An antibody Fv against a small acid-soluble spore protein

A single phenylalanine stands out among the charged side chains of this largely helical site. It belongs to the target, an alpha/beta-type small acid-soluble spore protein from a Bacillota bacterium. All structures and binding effects described here are computed, not measured.

Target sequence: MAKGRHVYPKARAAMERFKEEVADEMGLLDKANSIGWDNMTTKEAGLVGGEMVRRLIKKAEKDLET

Starting Fv: VH: EVQLQQSGAELVKPGASVKLSCTASGFDFTLLTIHWVKQRPEKGLEWIGRIAPEFGNIKYDPKFQDKATITADTSSNTAYLQLSSLTSEDTAVYYCAGKLWIAFEYWGQGTTLTVSS VL: DIQMTQSPASLSASVGETVTITCRASGNIGNYLAWYQQKQGKSPQLLVYNADTLEDGVPSRFSGSGSGTQYSLKINSLQPEDFGSYYCQHDIPSKPTFGGGTKLEIK

Numbering runs sequentially along each chain. In the starting model, heavy-chain W101 and I102 cover that phenylalanine, target F18. Heavy-chain R50, K59 and K99 pair with target D24 and E21, while the light chain gathers around target R17. Each mutant is built on the best design so far, called the baseline, and compared with it.

Heavy-chain L31Y is scored as beneficial to predicted binding and becomes the baseline. This CDR-H1 leucine lies against target R55 and K58, whereas tyrosine lies against R54 and K58. Heavy-chain T30 gains a backbone hydrogen bond to target R54, and heavy-chain E54 loses its salt bridge there. A flat ring probably suits the long hydrocarbon stems of these basic side chains.

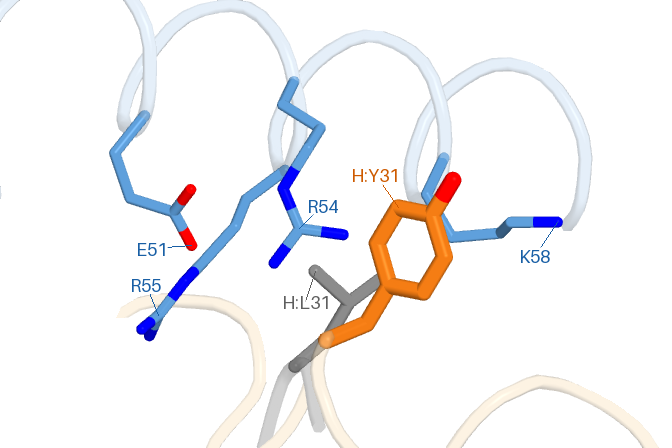
Heavy-chain L31Y near target R54, R55 and K58, with the old side chain gray, the new one orange and target residues blue. In every panel, a dashed line is a polar contact in that particular model; the text counts only contacts that most of the models share.

The predicted effect of heavy-chain I102F is a reduction in binding, so isoleucine stays. In CDR-H3 it touches target R17 and F18 and makes a backbone hydrogen bond to R17. Phenylalanine keeps F18 but leaves R17 for A14, which heavy-chain W101 no longer reaches. The ring may be too bulky here.

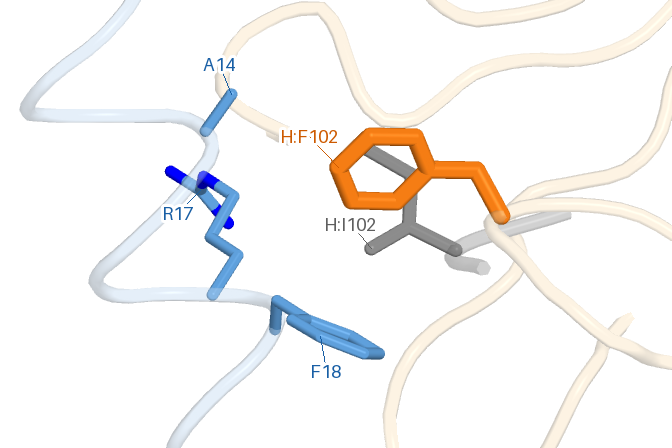
Heavy-chain I102F beside target A14, R17 and F18.

With heavy-chain R50E applied, binding is expected to fall, and the mutation is dropped. The CDR-H2 arginine forms a salt bridge with target D24; glutamate puts a negative charge beside that same carboxylate. Repulsion likely outweighs a new hydrogen bond from heavy-chain N57 to the D24 backbone.

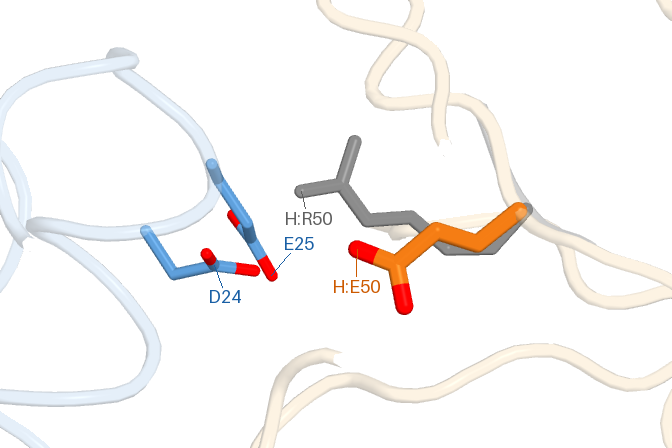
Heavy-chain R50E facing target D24 and E25.

Combining heavy-chain T30I and Y31G with light-chain Y32D and Y49G gives a modelled interaction that loses strength against the baseline. Glycine removes the ring from target R54 and K58, although it and the new isoleucine make backbone hydrogen bonds to R55 and K58, respectively. The aspartate pairs with target R17 but gives up a hydrogen bond to E20; framework position 49 has no steady contact either way. Heavy-chain I102 also slips off target R17 and F18. Lost packing may be the cost, and all four mutations are discarded.

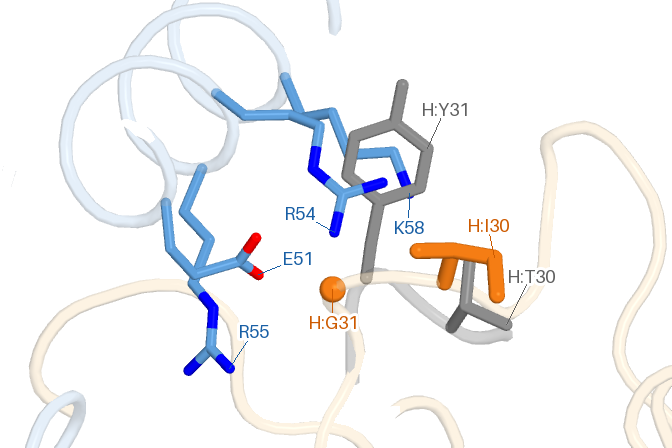
Heavy-chain Y31G and T30I near target R54, R55 and K58.

In the mutant with heavy-chain T30A and R50K and light-chain D91N, the predicted interaction is greatly weakened, and none is kept. The original residues hydrogen-bond to target R54 and form salt bridges with D24 and R17, respectively. The mutant cannot be placed reliably on the target, so no new contacts are available to explain the drop.

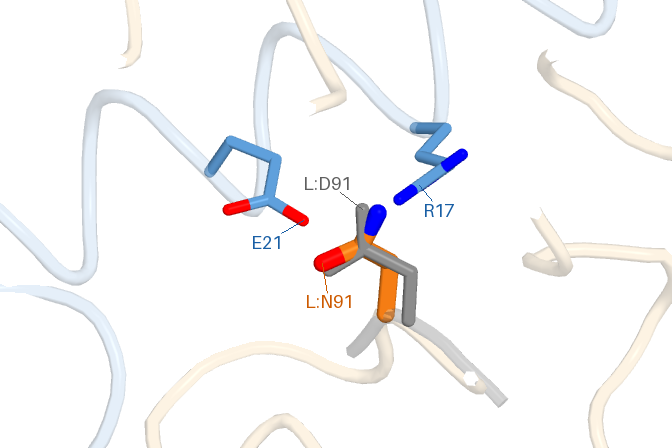
Light-chain D91N with target R17 and E21.

In this binder, heavy-chain E54K with W101F boosts predicted binding, and both enter the baseline. In CDR-H2, lysine turns a like-charge encounter with target E51 into a salt bridge, though it sits near positive R54. Phenylalanine retains the tryptophan's contacts with target A14, M15, F18, L56 and K59. Light-chain E55 and D56 also reach target K62 and T66. The charge reversal is a plausible cause, but neither mutation is tested alone.

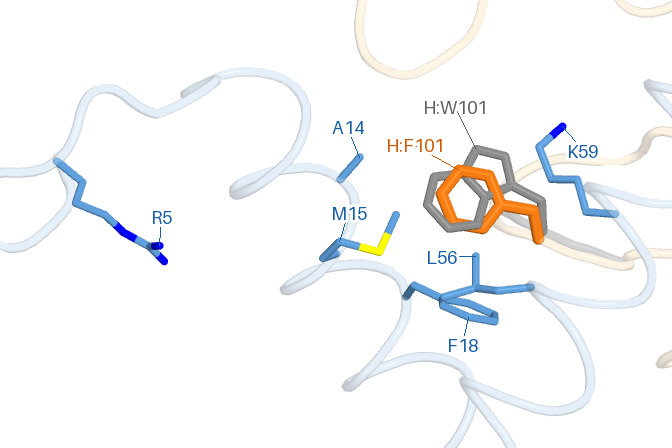
Heavy-chain W101F among target A14, M15, F18, L56 and K59.

The mutant carrying heavy-chain Y31F and I102L and light-chain D91G is judged beneficial to modelled binding and is adopted. The ring at 31 stays on target R54 and K58. Leucine keeps A14 and F18 but loses R17, and the CDR-L3 glycine surrenders the salt bridge to R17, only grazing E21. Light-chain Y32 moves its hydrogen bond from target E20 to E21. These contacts do not explain the gain, although removing an acid near E21 could help.

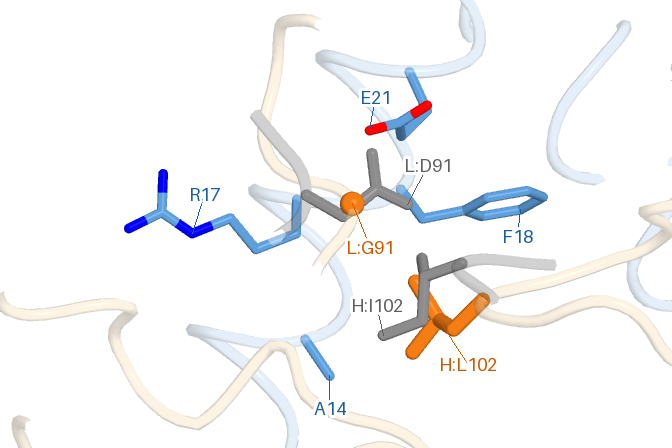
Heavy-chain I102L and light-chain D91G around target A14, R17, F18 and E21.

The computed effect of light-chain Y32R on binding is neutral, so tyrosine remains. Both residues rest against target R17 from CDR-L1, but arginine exchanges contact with E21, including a hydrogen bond, for a salt bridge to E20. Heavy-chain K99 gains a salt bridge to target E25 while nearing positive R55. Gains and losses appear to cancel.

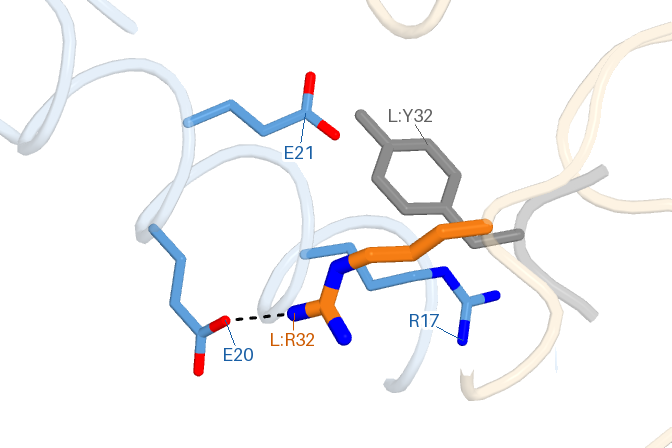
Light-chain Y32R beside target R17, E20 and E21.

With heavy-chain F31Y applied, binding is presumably maintained, and the baseline keeps phenylalanine. Either ring lies along target R54 and K58, suggesting that the hydroxyl adds little.

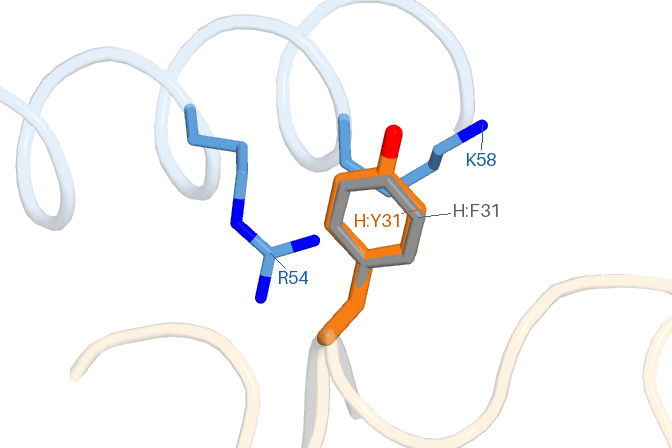
Heavy-chain F31Y against target R54 and K58.

Heavy-chain T33S with light-chain Y32R, T53N and P96R gives a predicted interaction that gains strength, and all four are carried forward. Serine preserves threonine's hydrogen bond to target E25, while asparagine loses one to K10. The arginine at 32 again pairs with target E20, despite the nearby positive R17. In CDR-L3, arginine replaces a proline with no steady contact and forms a salt bridge to target E21. Since Y32R alone is neutral, this added bridge is an attractive but unproven explanation.

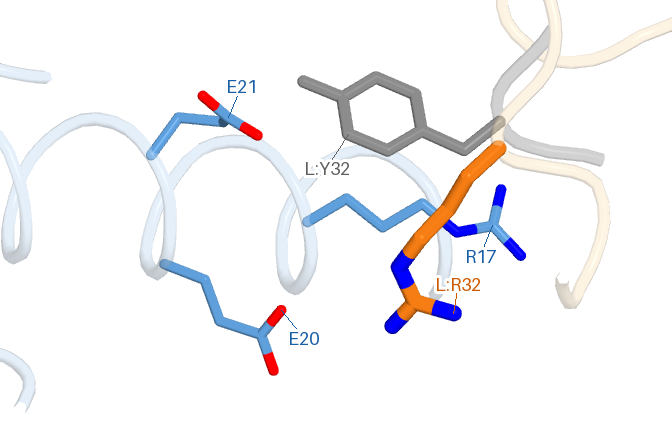
Light-chain Y32R with target R17, E20 and E21.

In the heavy-chain F31W, F55L, L100F and Y106E mutant, the modelled interaction is weakened, and the baseline stands. Tryptophan keeps target K58 but trades R54 for a backbone hydrogen bond to R55. Leucine at 55 holds target E25 and M26 but loses E51, and phenylalanine at 100 leaves R55, K58 and K59 for K62. Glutamate adds a salt bridge to target K62, apparently too little to repay the lost packing.

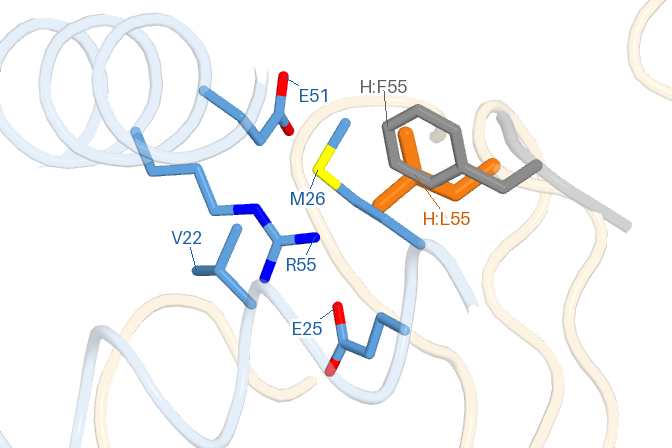
Heavy-chain F55L near target E25, M26 and E51.

Heavy-chain N57H with light-chain D56H does not alter predicted binding, and neither is retained. The first histidine keeps target E25, adds G27 and hydrogen-bonds to the D24 backbone. The second removes a like-charge pairing with target D63, bonds to its backbone and keeps the hydrogen bond to T66. The improved-looking contacts leave the tie unexplained.

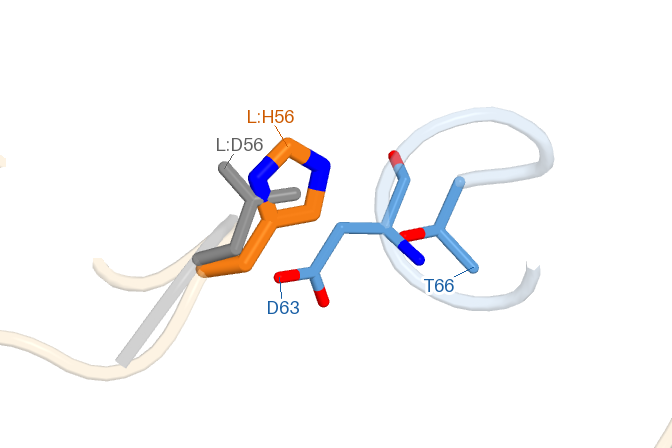
Light-chain D56H beside target D63 and T66.

Heavy-chain F27L, R50L and F55E with light-chain R32M are scored as detrimental to predicted binding and set aside. Leucine at 27 still meets target K58, but the mutations at 50 and 32 remove salt bridges to D24 and E20. Glutamate at 55 retains only target M26, losing the ring's contacts with E25 and E51. Together, these changes probably leave a poor charge match for an acidic surface.

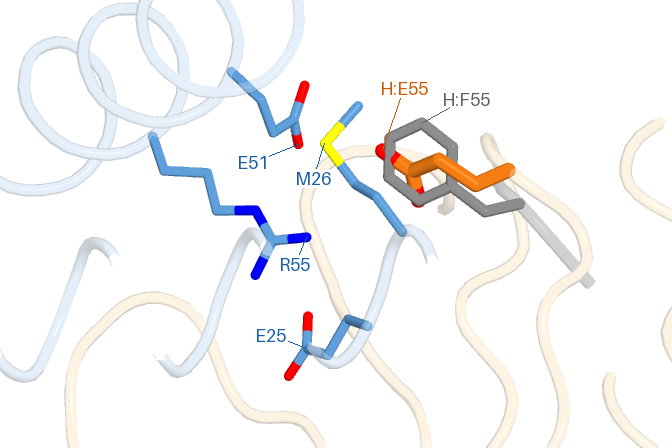
Heavy-chain F55E near target E25, M26 and E51.

The expected effect of heavy-chain L100F with L102E is weaker binding, so both leucines stay. This time phenylalanine keeps target R55, K58 and K59 and adds a backbone hydrogen bond to R55. Glutamate pairs with target R17 but loses leucine's contact with F18, and heavy-chain F101 loses M15. A charge may disturb this nonpolar patch, though the two mutations cannot be separated.

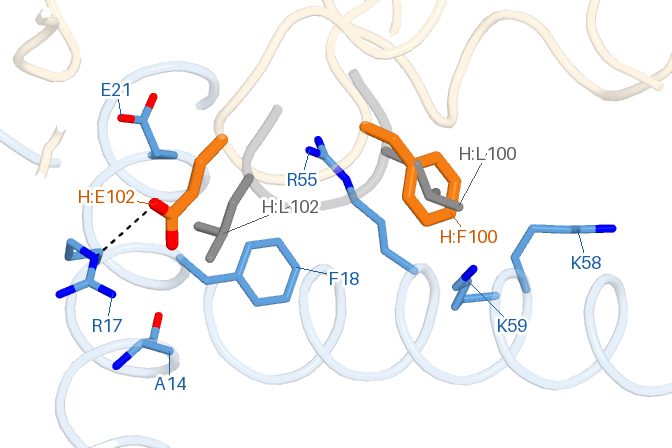
Heavy-chain L100F and L102E near target R17, F18, R55, K58 and K59.

With heavy-chain K99S and light-chain N31K, R32H and P93G applied, binding is presumably reduced, and the set is rejected. Serine loses the CDR-H3 lysine's salt bridges to target E21 and E25. Histidine exchanges the bridge to E20 for a hydrogen bond to E21. Glycine gives up proline's close fit against target E20, E21, D24 and L29, while light-chain position 31 merely brushes R17 either way. The loss of positive partners for the glutamates is a likely contributor.

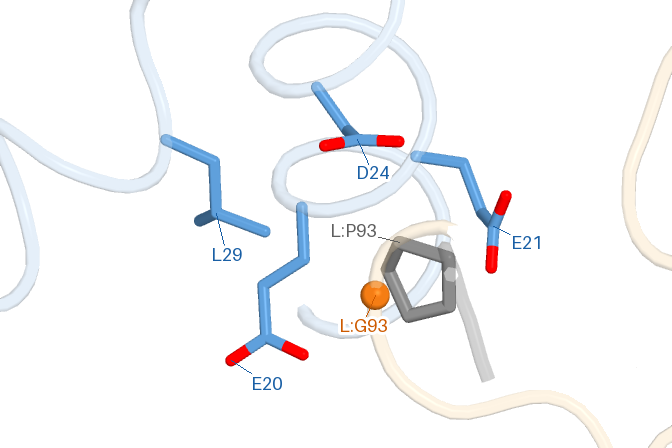
Light-chain P93G over target E20, E21, D24 and L29.

The heavy-chain F27H and N57S mutant keeps the predicted strength of the baseline without replacing it. Histidine loses the contact with target K58, and serine swaps side-chain packing on E25 for a hydrogen bond to its backbone. Both positions seem tolerant, unless their effects offset each other.

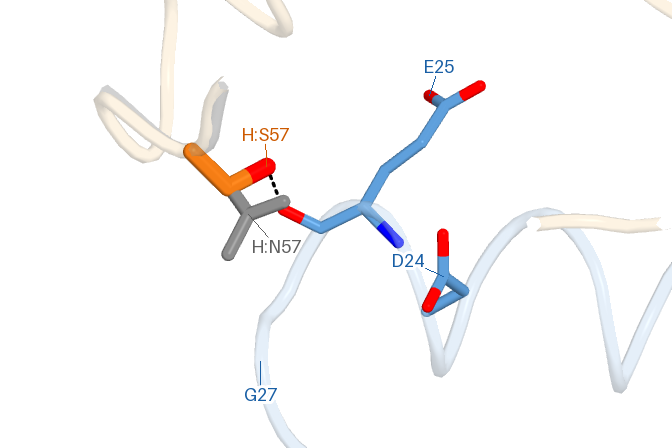
Heavy-chain N57S beside target D24, E25 and G27.

In the mutant with heavy-chain F29I, F31Y and I34V and light-chain P93G, the modelled interaction is preserved, and the baseline is unchanged. Positions 29 and 34 make no steady target contact, and tyrosine keeps target R54 and K58. Glycine again loses proline's packing, and heavy-chain K59 loses its bridge to target D24, but light-chain S94 gains a hydrogen bond there. The proline thus appears dispensable, at least in this combination.

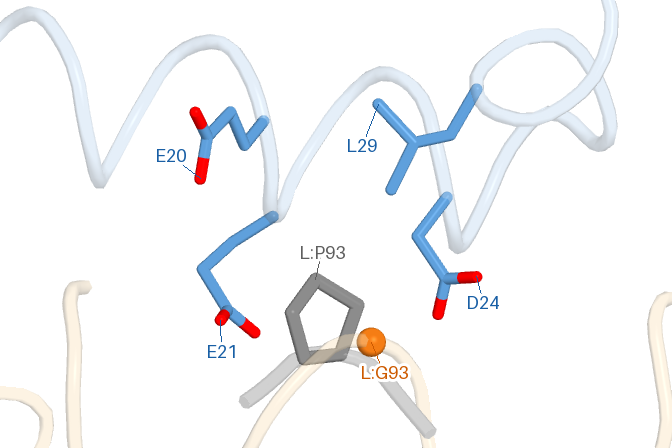
Light-chain P93G near target E20, E21, D24 and L29.

Light-chain N53Y with D56E leaves predicted binding about the same and is not adopted. In CDR-L2, tyrosine turns a glancing contact with target K10 into hydrogen bonds to the backbone of K10 and A11. Glutamate touches target D63 and T66 but loses the hydrogen bond to T66. These outlying contacts may count for little.

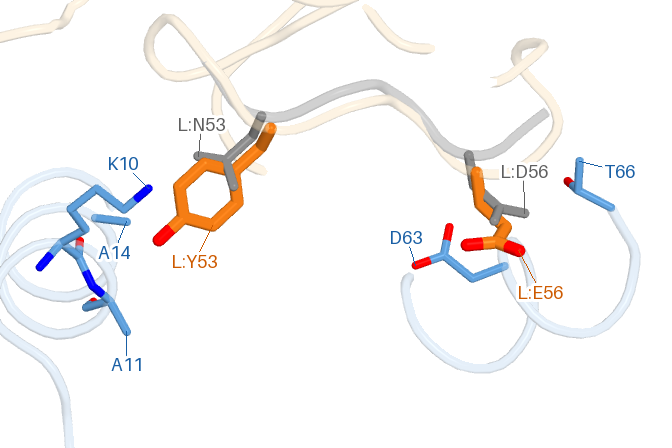
Light-chain D56E and N53Y near target K10, A11, D63 and T66.

The best design overall carries heavy-chain L31F, T33S, E54K, W101F and I102L, with light-chain Y32R, T53N, D91G and P96R. Its interface is modelled with confidence, and its predicted binding is far better than that of the starting Fv.

Final Fv: VH: EVQLQQSGAELVKPGASVKLSCTASGFDFTFLSIHWVKQRPEKGLEWIGRIAPKFGNIKYDPKFQDKATITADTSSNTAYLQLSSLTSEDTAVYYCAGKLFLAFEYWGQGTTLTVSS VL: DIQMTQSPASLSASVGETVTITCRASGNIGNRLAWYQQKQGKSPQLLVYNADNLEDGVPSRFSGSGSGTQYSLKINSLQPEDFGSYYCQHGIPSKRTFGGGTKLEIK

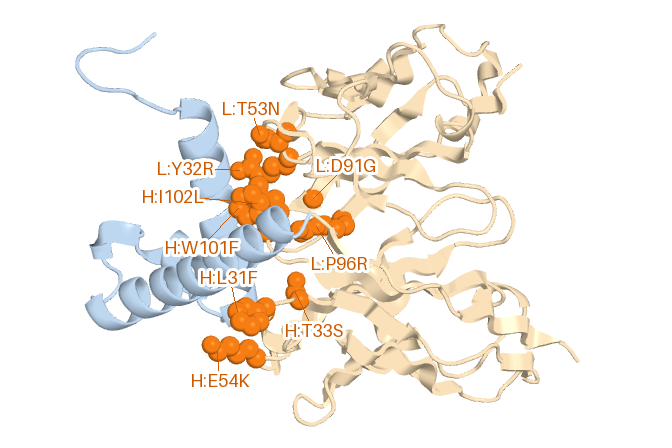
The final complex, with the target pale blue, the binder pale orange and side chains that differ from the start as orange spheres.

For this target, the predictions favor nonpolar packing flanked by positive charge. The patch formed by target M15, F18 and L56 takes an aromatic residue at heavy-chain 101, with leucine or isoleucine at 102 against F18. The stems of the target's basic residues suit phenylalanine or tyrosine at heavy-chain 31 and leucine at 100. Heavy-chain F55 spans target E25, M26 and E51, beside a small hydroxyl side chain at 33 that bonds to E25.

The target's acids are best met by basic residues: heavy-chain R50 for D24, K99 for E21 and E25, K54 for E51, and light-chain R96 for E21. Light-chain 32 accepts tyrosine or arginine. Several of these preferences rest on combined mutations and are less certain than those tested singly.

The predictions argue against an acid at heavy-chain 50 or a phenylalanine at 102 and, more tentatively, against stripping basic residues from the acidic surface or trading packing around target F18 for a salt bridge. Extra hydrogen bonds from heavy-chain 57 or light-chain 53 and 56 bring no clear predicted benefit.